Shaping a nanobody against an Spx/MgsR family transcriptional regulator

The target, a transcriptional regulator of the Spx/MgsR family: MIKFYGYKRCSTSRKAQKWFDDHHIKYEFQDLVAVPPKKEDLIKWLTAYQNRGLRYFFNTSGQHYRAQNLKEKIPTMTIAQAAELMANDGKLIKRPLVVDEKHLTCGFKEDIYKETWLQK

The starting nanobody: EVQLLESGGGEVQPGGSLRLSCAASGFTVGDSFMSWYRQAPGKQREWVSVIMAGGLINYAESVKGRFTISRDNAKNTLYLQMSSLRAEDTAVYYCAKLDVSGSNEEYYWGQGTLVTVKP

Computed backbone of the complex, before any changes:
Amino acid sequence: MIKFYGYKRCSTSRKAQKWFDDHHIKYEFQDLVAVPPKKEDLIKWLTAYQNRGLRYFFNTSGQHYRAQNLKEKIPTMTIAQAAELMANDGKLIKRPLVVDEKHLTCGFKEDIYKETWLQK
Amino acid sequence: EVQLLESGGGEVQPGGSLRLSCAASGFTVGDSFMSWYRQAPGKQREWVSVIMAGGLINYAESVKGRFTISRDNAKNTLYLQMSSLRAEDTAVYYCAKLDVSGSNEEYYWGQGTLVTVKP
Repeated sequence: MIKFYGYKRCSTSRKAQKWFDDHHIKYEFQDLVAVPPKKEDLIKWLTAYQNRGLRYFFNTSGQHYRAQNLKEKIPTMTIAQAAELMANDGKLIKRPLVVDEKHLTCGFKEDIYKETWLQK
Repeated sequence: EVQLLESGGGEVQPGGSLRLSCAASGFTVGDSFMSWYRQAPGKQREWVSVIMAGGLINYAESVKGRFTISRDNAKNTLYLQMSSLRAEDTAVYYCAKLDVSGSNEEYYWGQGTLVTVKP
């Protein structure tokens, strides 16, 4: 089951959701801000995809990211620390976050979506 | 009690192959978040590969295409098939189990098995 963590006020989340709907891909929507992912799940994902680096998962253009000066903190941040921040503030997470048992993406790029979500 | 025992290390020529094994007891490998790490002399331990209960597999970029993680649930054993070995792959290789409970994470480590790549 694909879990789609989106935010309806975000144009990128709306584009990605429309792309899924247009391709008839089934998913479960969860509002990323109202109900962020659990810390436990974030730890597993950040660890399993650590080759992408922590910055990949952060909404670096967001006010919550900039106000906390996270760009300077990321080089010394642990996975557990990043997961704690994200679980308590879904606005910190790069959106949409889309995940299943074998795949994960942050943000929307059509080439990546074709490669990741059409090939299941 | 969680126990992990690595084996299969040894000396190998550049371009050679080895298969590492990690025999597990006290838990089920197939239901677990399992990883391989390695540590070269004087360096920090670095992540190599992961296999999750749901079948997710991922690799560090430095080993992608050359190493293959797998498991045999009947033998409760994790494997790392290494091929096209290079001098920079010389390290002690560790099997690891990650437990996450609430906000806490805990790693269980094996004792390690030495891989030496040299002529």

The site is mostly helical, spanning target Lys39 to Asn51 and a patch around Ile79, with a loop at Glu101 to His103. Binder Phe33, Trp47, Val50 and Asn58 meet the stretch from target Lys44 to Asn51, while CDR3 covers the Lys39 end and CDR2 reaches the loop. Numbering is sequential along each chain and follows no antibody scheme.

All structures and changes in binding described here are predictions, not measurements. Each design is made from the best so far, called the template.

What happens with G55F/L56Y in CDR2, where binder Gly55 grazes target Lys102 and Leu56 rests against target Tyr49 and Lys102?

Result: The nanobody is far less likely to bind, by the model, and has no reliable placement. Two new rings may crowd the target loop, though their effects cannot be separated here.

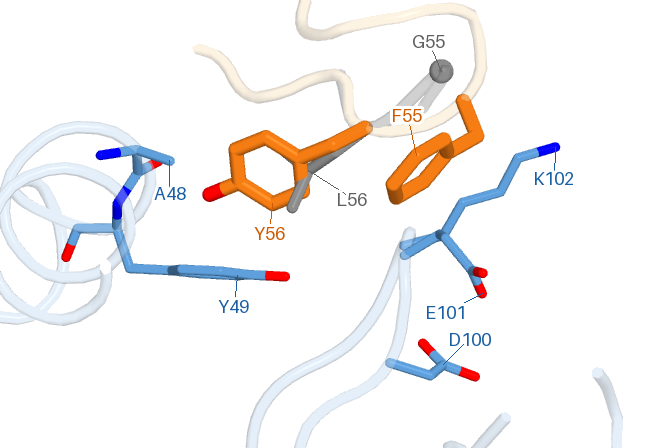
G55F/L56Y overlaid on the template's pose near target Tyr49, Glu101 and Lys102, with old side chains gray, new ones orange and target residues blue. These views use one predicted model apiece and draw its polar contacts as dashes; the description keeps to bonds found in a majority of the models.

Binder Glu105, in CDR3, only brushes target Ile43. What does E105M do?

Result: Predicted binding is much weaker, and no dependable complex emerges. Methionine would seem a reasonable neighbour for isoleucine, so the contacts do not explain this.

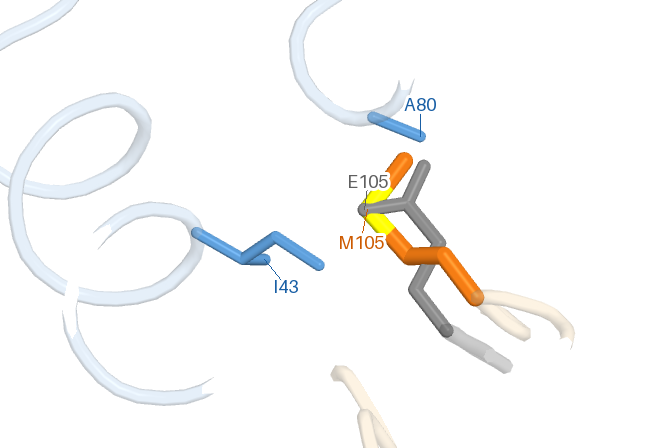
E105M beside target Ile43 and Ala80.

How does L56V fare, shortening the binder side chain that lies against target Tyr49 and Lys102?

Result: The modelled interface deteriorates sharply, leaving the nanobody's position uncertain. Valine is hydrophobic too, but branches closer to the backbone, so leucine's reach and shape probably matter.

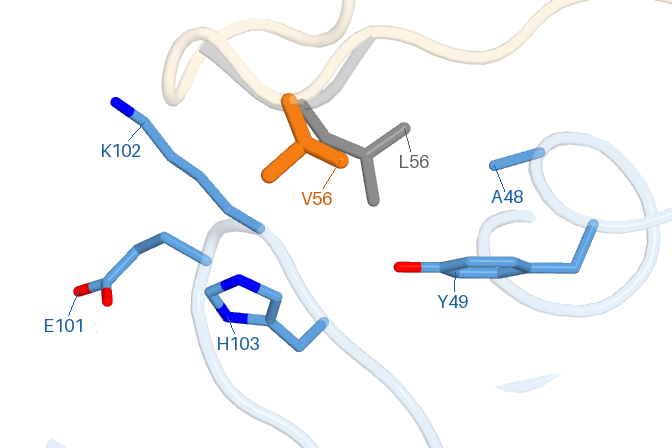
L56V overlaid on the template's pose near target Tyr49, Lys102 and His103.

Binder Gly102, in CDR3, is just within reach of target Glu40. What follows from G102R?

Result: The modelled interaction gets much weaker, with no convincing arrangement of the pair. Although arginine could pair with glutamate, this turn may need glycine's small size or flexibility.

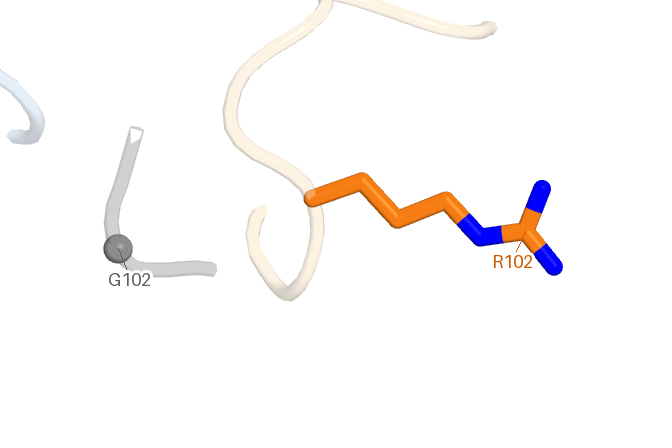
G102R overlaid on the template's pose, with no target residue close enough to draw.

In CDR1, Phe33 lies across target Lys44, Thr47 and Ala48. What is the effect of F33N?

Result: Predicted binding is about the same, and the template stays. Asn33 only skims target Lys44, binder Asn58 loses its hydrogen bond to target Asn51, and Val100 leaves target Glu40. New contacts may compensate: binder Met52 meets target Ala48, and Glu105 touches target Ala80 and hydrogen-bonds to its backbone.

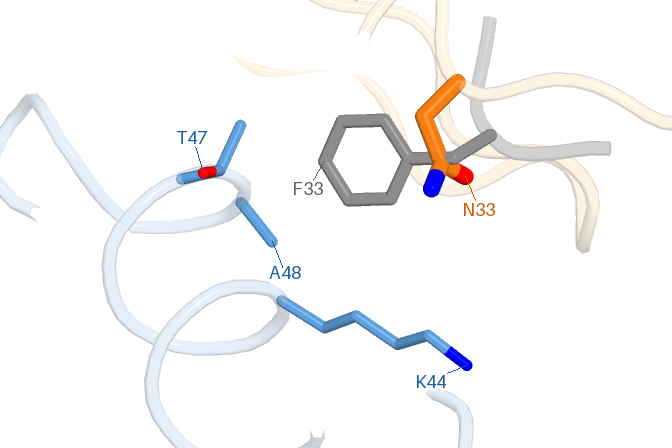
F33N beside target Lys44, Thr47 and Ala48.

Binder Ser101 has no lasting target contact, and Glu105 only a faint one with Ile43. What does S101E/E105P bring to CDR3?

Result: The modelled interaction is essentially unchanged, so neither replacement is kept. Pro105 nestles against target Ile43 and Ala80, while binder Glu101 finds no steady partner. Binder Met52 gains target Lys44, but Val100 and Ser103 lose their packing with target Glu40 and Lys39, respectively. The changes may cancel.

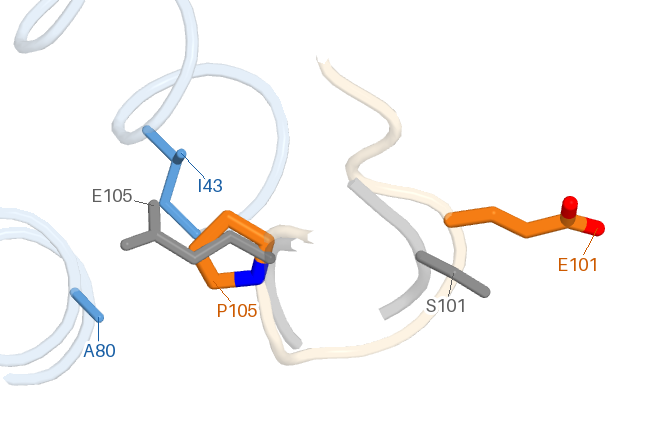
S101E/E105P with target Ile43 and Ala80.

Binder Asn58, in CDR2, hydrogen-bonds to target Asn51 and the backbone of Ala48. What if it changes along with Glu105, the loose neighbour of target Ile43, in N58H/E105Y?

Result: Predicted binding is far weaker, without a trustworthy pose. Histidine may fail to reproduce asparagine's hydrogen bonds, or tyrosine may crowd the helix.

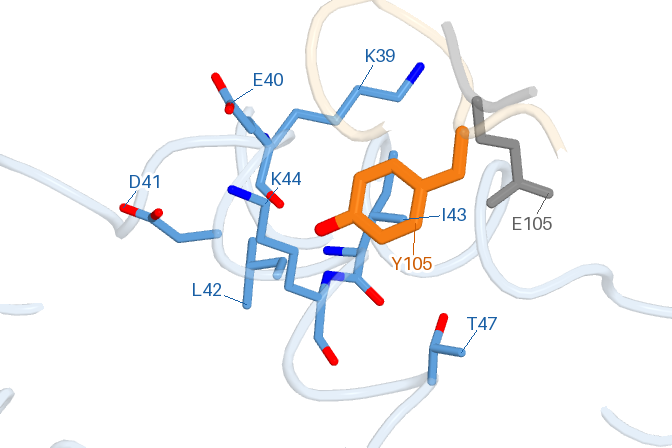
E105Y overlaid on the template's pose near target Lys39, Ile43 and Thr47.

In CDR2, Tyr59 lightly touches target Asn51, while binder Ser101 has no steady partner. How does Y59F/S101E turn out?

Result: The modelled interface improves greatly, and this design becomes the template. Phe59 still only grazes target Asn51, and binder Glu101 just reaches target Glu40. The clearer gains lie elsewhere: binder Met52 settles against target Lys44 and Ala48, and Leu56 forms a backbone-to-backbone hydrogen bond with target Glu101. The pair may act indirectly on how the nanobody sits, and neither replacement can take the credit alone.

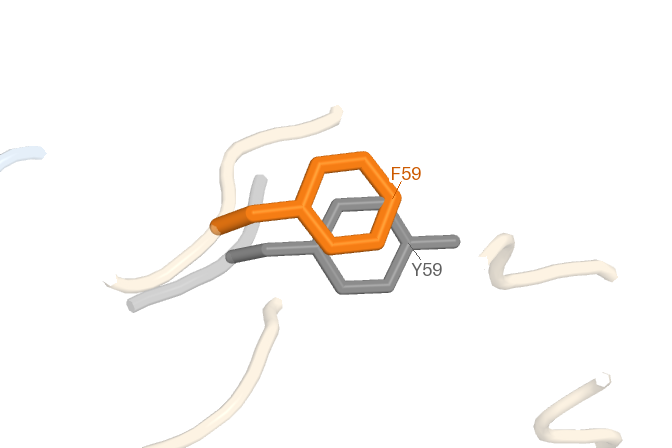
Y59F, with no target residue close enough to draw.

In this template, binder Ser103 of CDR3 leans on target Lys39. What does the extra methyl group of S103T do?

Result: The modelled interaction gets weaker. Thr103 keeps that contact, but the backbone bond between binder Leu56 and target Glu101 disappears. A branched side chain here may shift the whole nanobody a little.

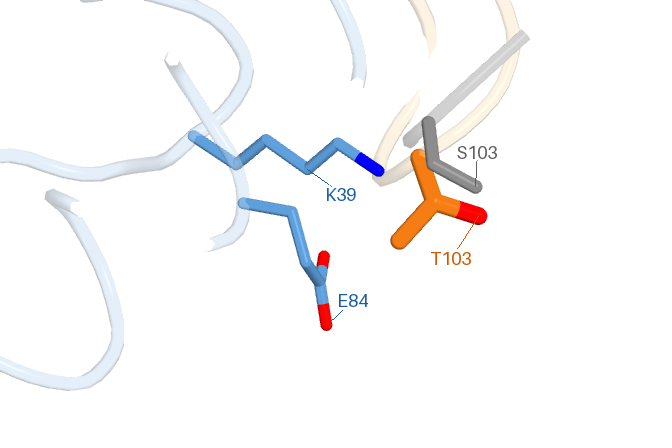
S103T beside target Lys39 and Glu84.

Binder Gly54 skims target Glu101 and Lys102, and Phe59 skims target Asn51. What comes of enlarging both CDR2 residues with G54S/F59W?

Result: Predicted binding is weaker. Ser54 contacts target Glu101 and hydrogen-bonds to its backbone, while Trp59 stays peripheral. However, binder Leu56 loses its own bond to that residue and its contact with target His103, and Met52 leaves target Lys44. The new hydrogen bond may displace a more useful arrangement.

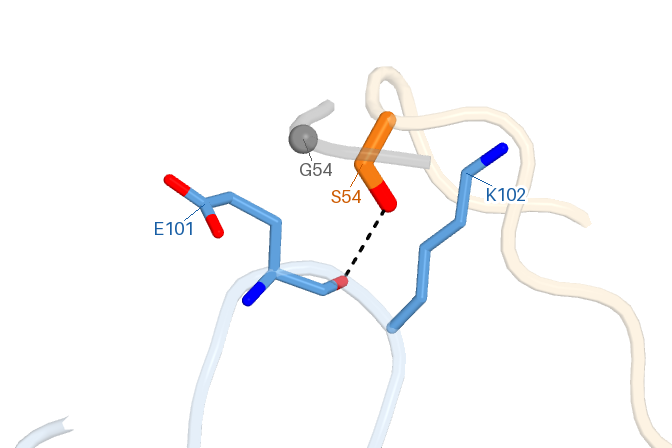
G54S beside target Glu101 and Lys102.

Binder Asn58 now rests on target Tyr49 as well as bonding to Ala48 and Asn51, while binder Gly54 borders target Glu101 and Lys102. What about G54E/N58L?

Result: By the model, this design is much less likely to bind, and its placement is unresolved. Leucine cannot make asparagine's side-chain hydrogen bonds, and the new glutamate may repel target Glu101. Either could be responsible.

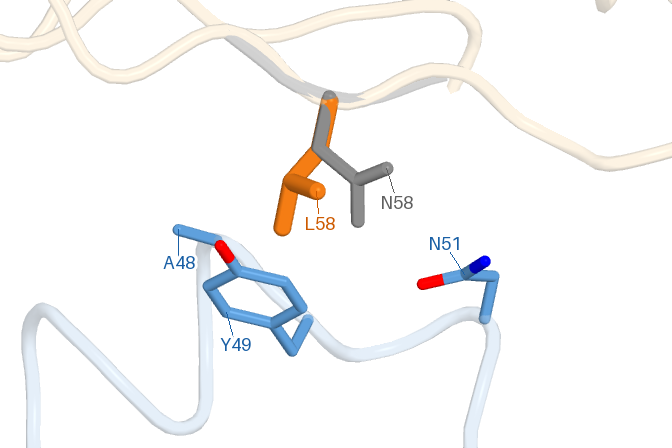
N58L overlaid on the template's pose near target Ala48, Tyr49 and Asn51.

The backbone of binder Gly102 hydrogen-bonds to target Glu40 in the current template. How does G102Y compare?

Result: The modelled interface deteriorates. Tyr102 hardly meets target Glu40, and the backbone bond passes to binder Ser103. As with arginine, a large side chain seems to disturb a turn suited to glycine.

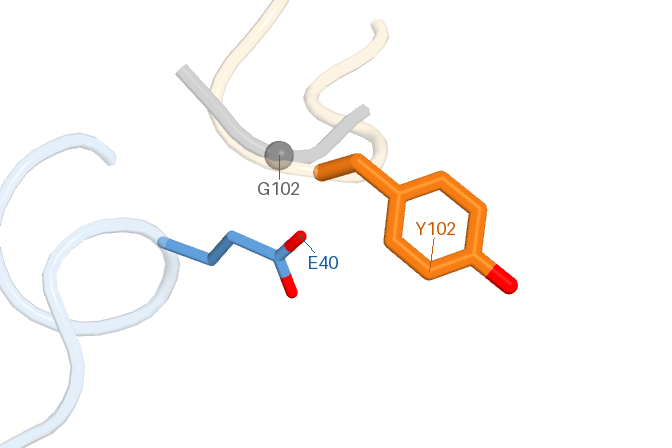
G102Y beside target Glu40.

Binder Leu56 sits among target Tyr49, Lys102 and His103, its backbone bonded to target Glu101. What does L56Y do alone?

Result: Predicted binding is much weaker, and no pose is credible. With valine also unfavorable, the position appears to select for leucine's shape, the tyrosine ring probably being too bulky.

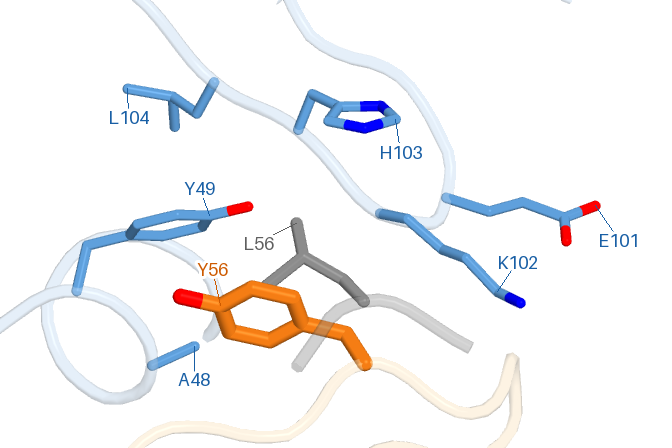
L56Y among target Tyr49, Glu101, Lys102 and His103.

Binder Glu105 now lies against target Ile43. What does E105M do on this template?

Result: The modelled interaction gets stronger, and this design becomes the template. Met105 keeps target Ile43 and also reaches Ile79, so a flexible, uncharged chain plausibly suits these hydrophobic residues. The same replacement is strongly unfavorable in the starting nanobody, which suggests that Y59F/S101E positions CDR3 to use it.

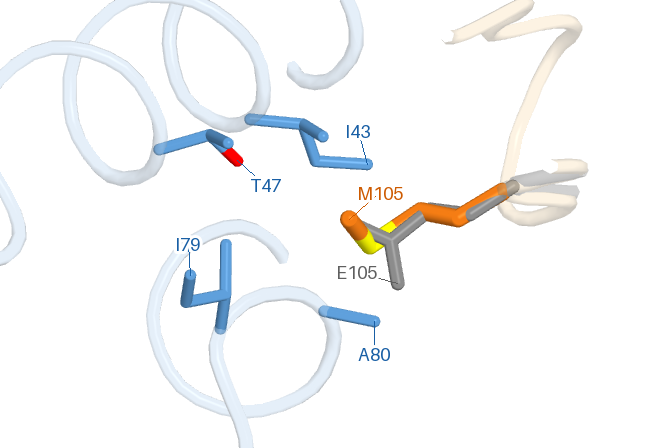
E105M among target Ile43, Thr47, Ile79 and Ala80.

Binder Gly54 borders target Glu101 and Lys102, while Leu56 holds target Tyr49 and the loop from Glu101 to His103. Where does G54Y/L56T lead?

Result: The modelled interface deteriorates severely, with no settled position for the nanobody. Threonine may share valine's lack of reach, and tyrosine may crowd the loop, but this design isolates neither effect.

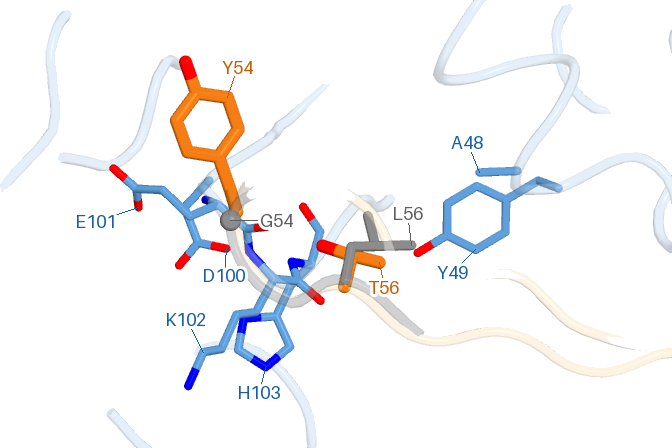
G54Y/L56T overlaid on the template's pose near target Tyr49, Glu101, Lys102 and His103.

Binder Tyr107, in CDR3, makes only glancing contact with target Thr47. What happens with Y107T?

Result: Predicted binding is far weaker. Thr107 has no lasting target contact, binder Met52 leaves target Ala48, and Leu56 loses both target His103 and its backbone bond to target Glu101. These distant losses suggest that the ring supports the nanobody's shape or orientation.

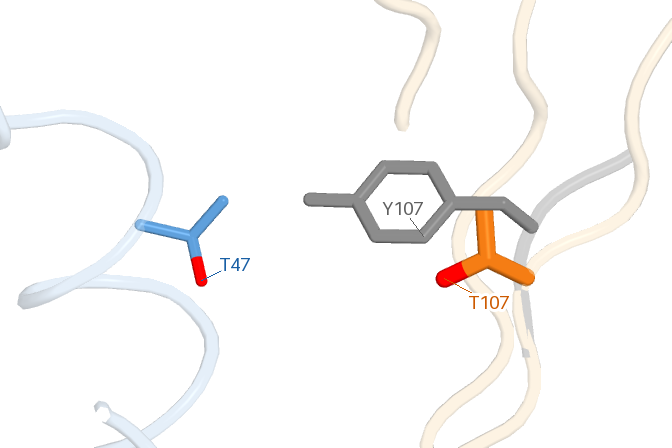
Y107T beside target Thr47.

The best design overall carries Y59F/S101E/E105M, with a confidently modelled interface and much stronger predicted binding than the start.

Its sequence: EVQLLESGGGEVQPGGSLRLSCAASGFTVGDSFMSWYRQAPGKQREWVSVIMAGGLINFAESVKGRFTISRDNAKNTLYLQMSSLRAEDTAVYYCAKLDVEGSNMEYYWGQGTLVTVKP

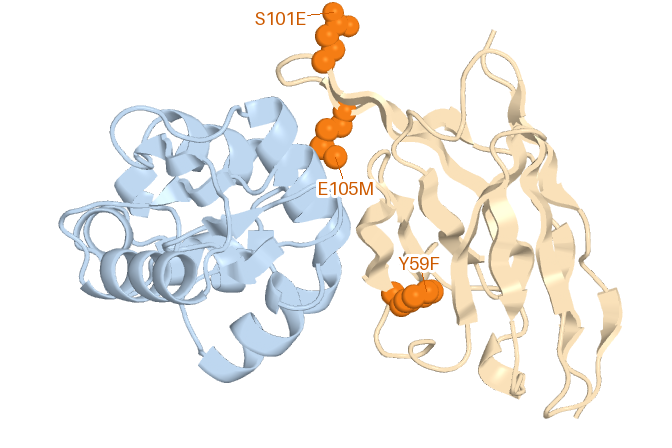
The final complex, with the target pale blue, the binder pale orange and the Y59F/S101E/E105M side chains as orange spheres.

The predictions favor a largely hydrophobic face against the target's helical stretch, supplied by binder Phe33, Trp47, Val50, Met52, Leu98 and Val100. Of these, only Phe33 is varied, and it tolerates asparagine. Hydrogen bonds flank this face: binder Asn58 to target Ala48 and Asn51, Glu61 to target Asn51, Gly102 to target Glu40, and Ser103 to target Lys39.

At the target loop, they favor leucine at binder position 56, fitted against target Tyr49, Lys102 and His103 with a backbone bond to target Glu101. At binder position 105, they favor methionine spanning target Ile43 and Ile79, provided binder Phe59 and Glu101 are in place.

On the binder, they argue against valine or tyrosine at 56, bulk at Gly102, branching at Ser103 and loss of the Tyr107 ring. Keeping Gly54, Gly55 and Asn58 also looks safer, though that evidence comes only from paired replacements.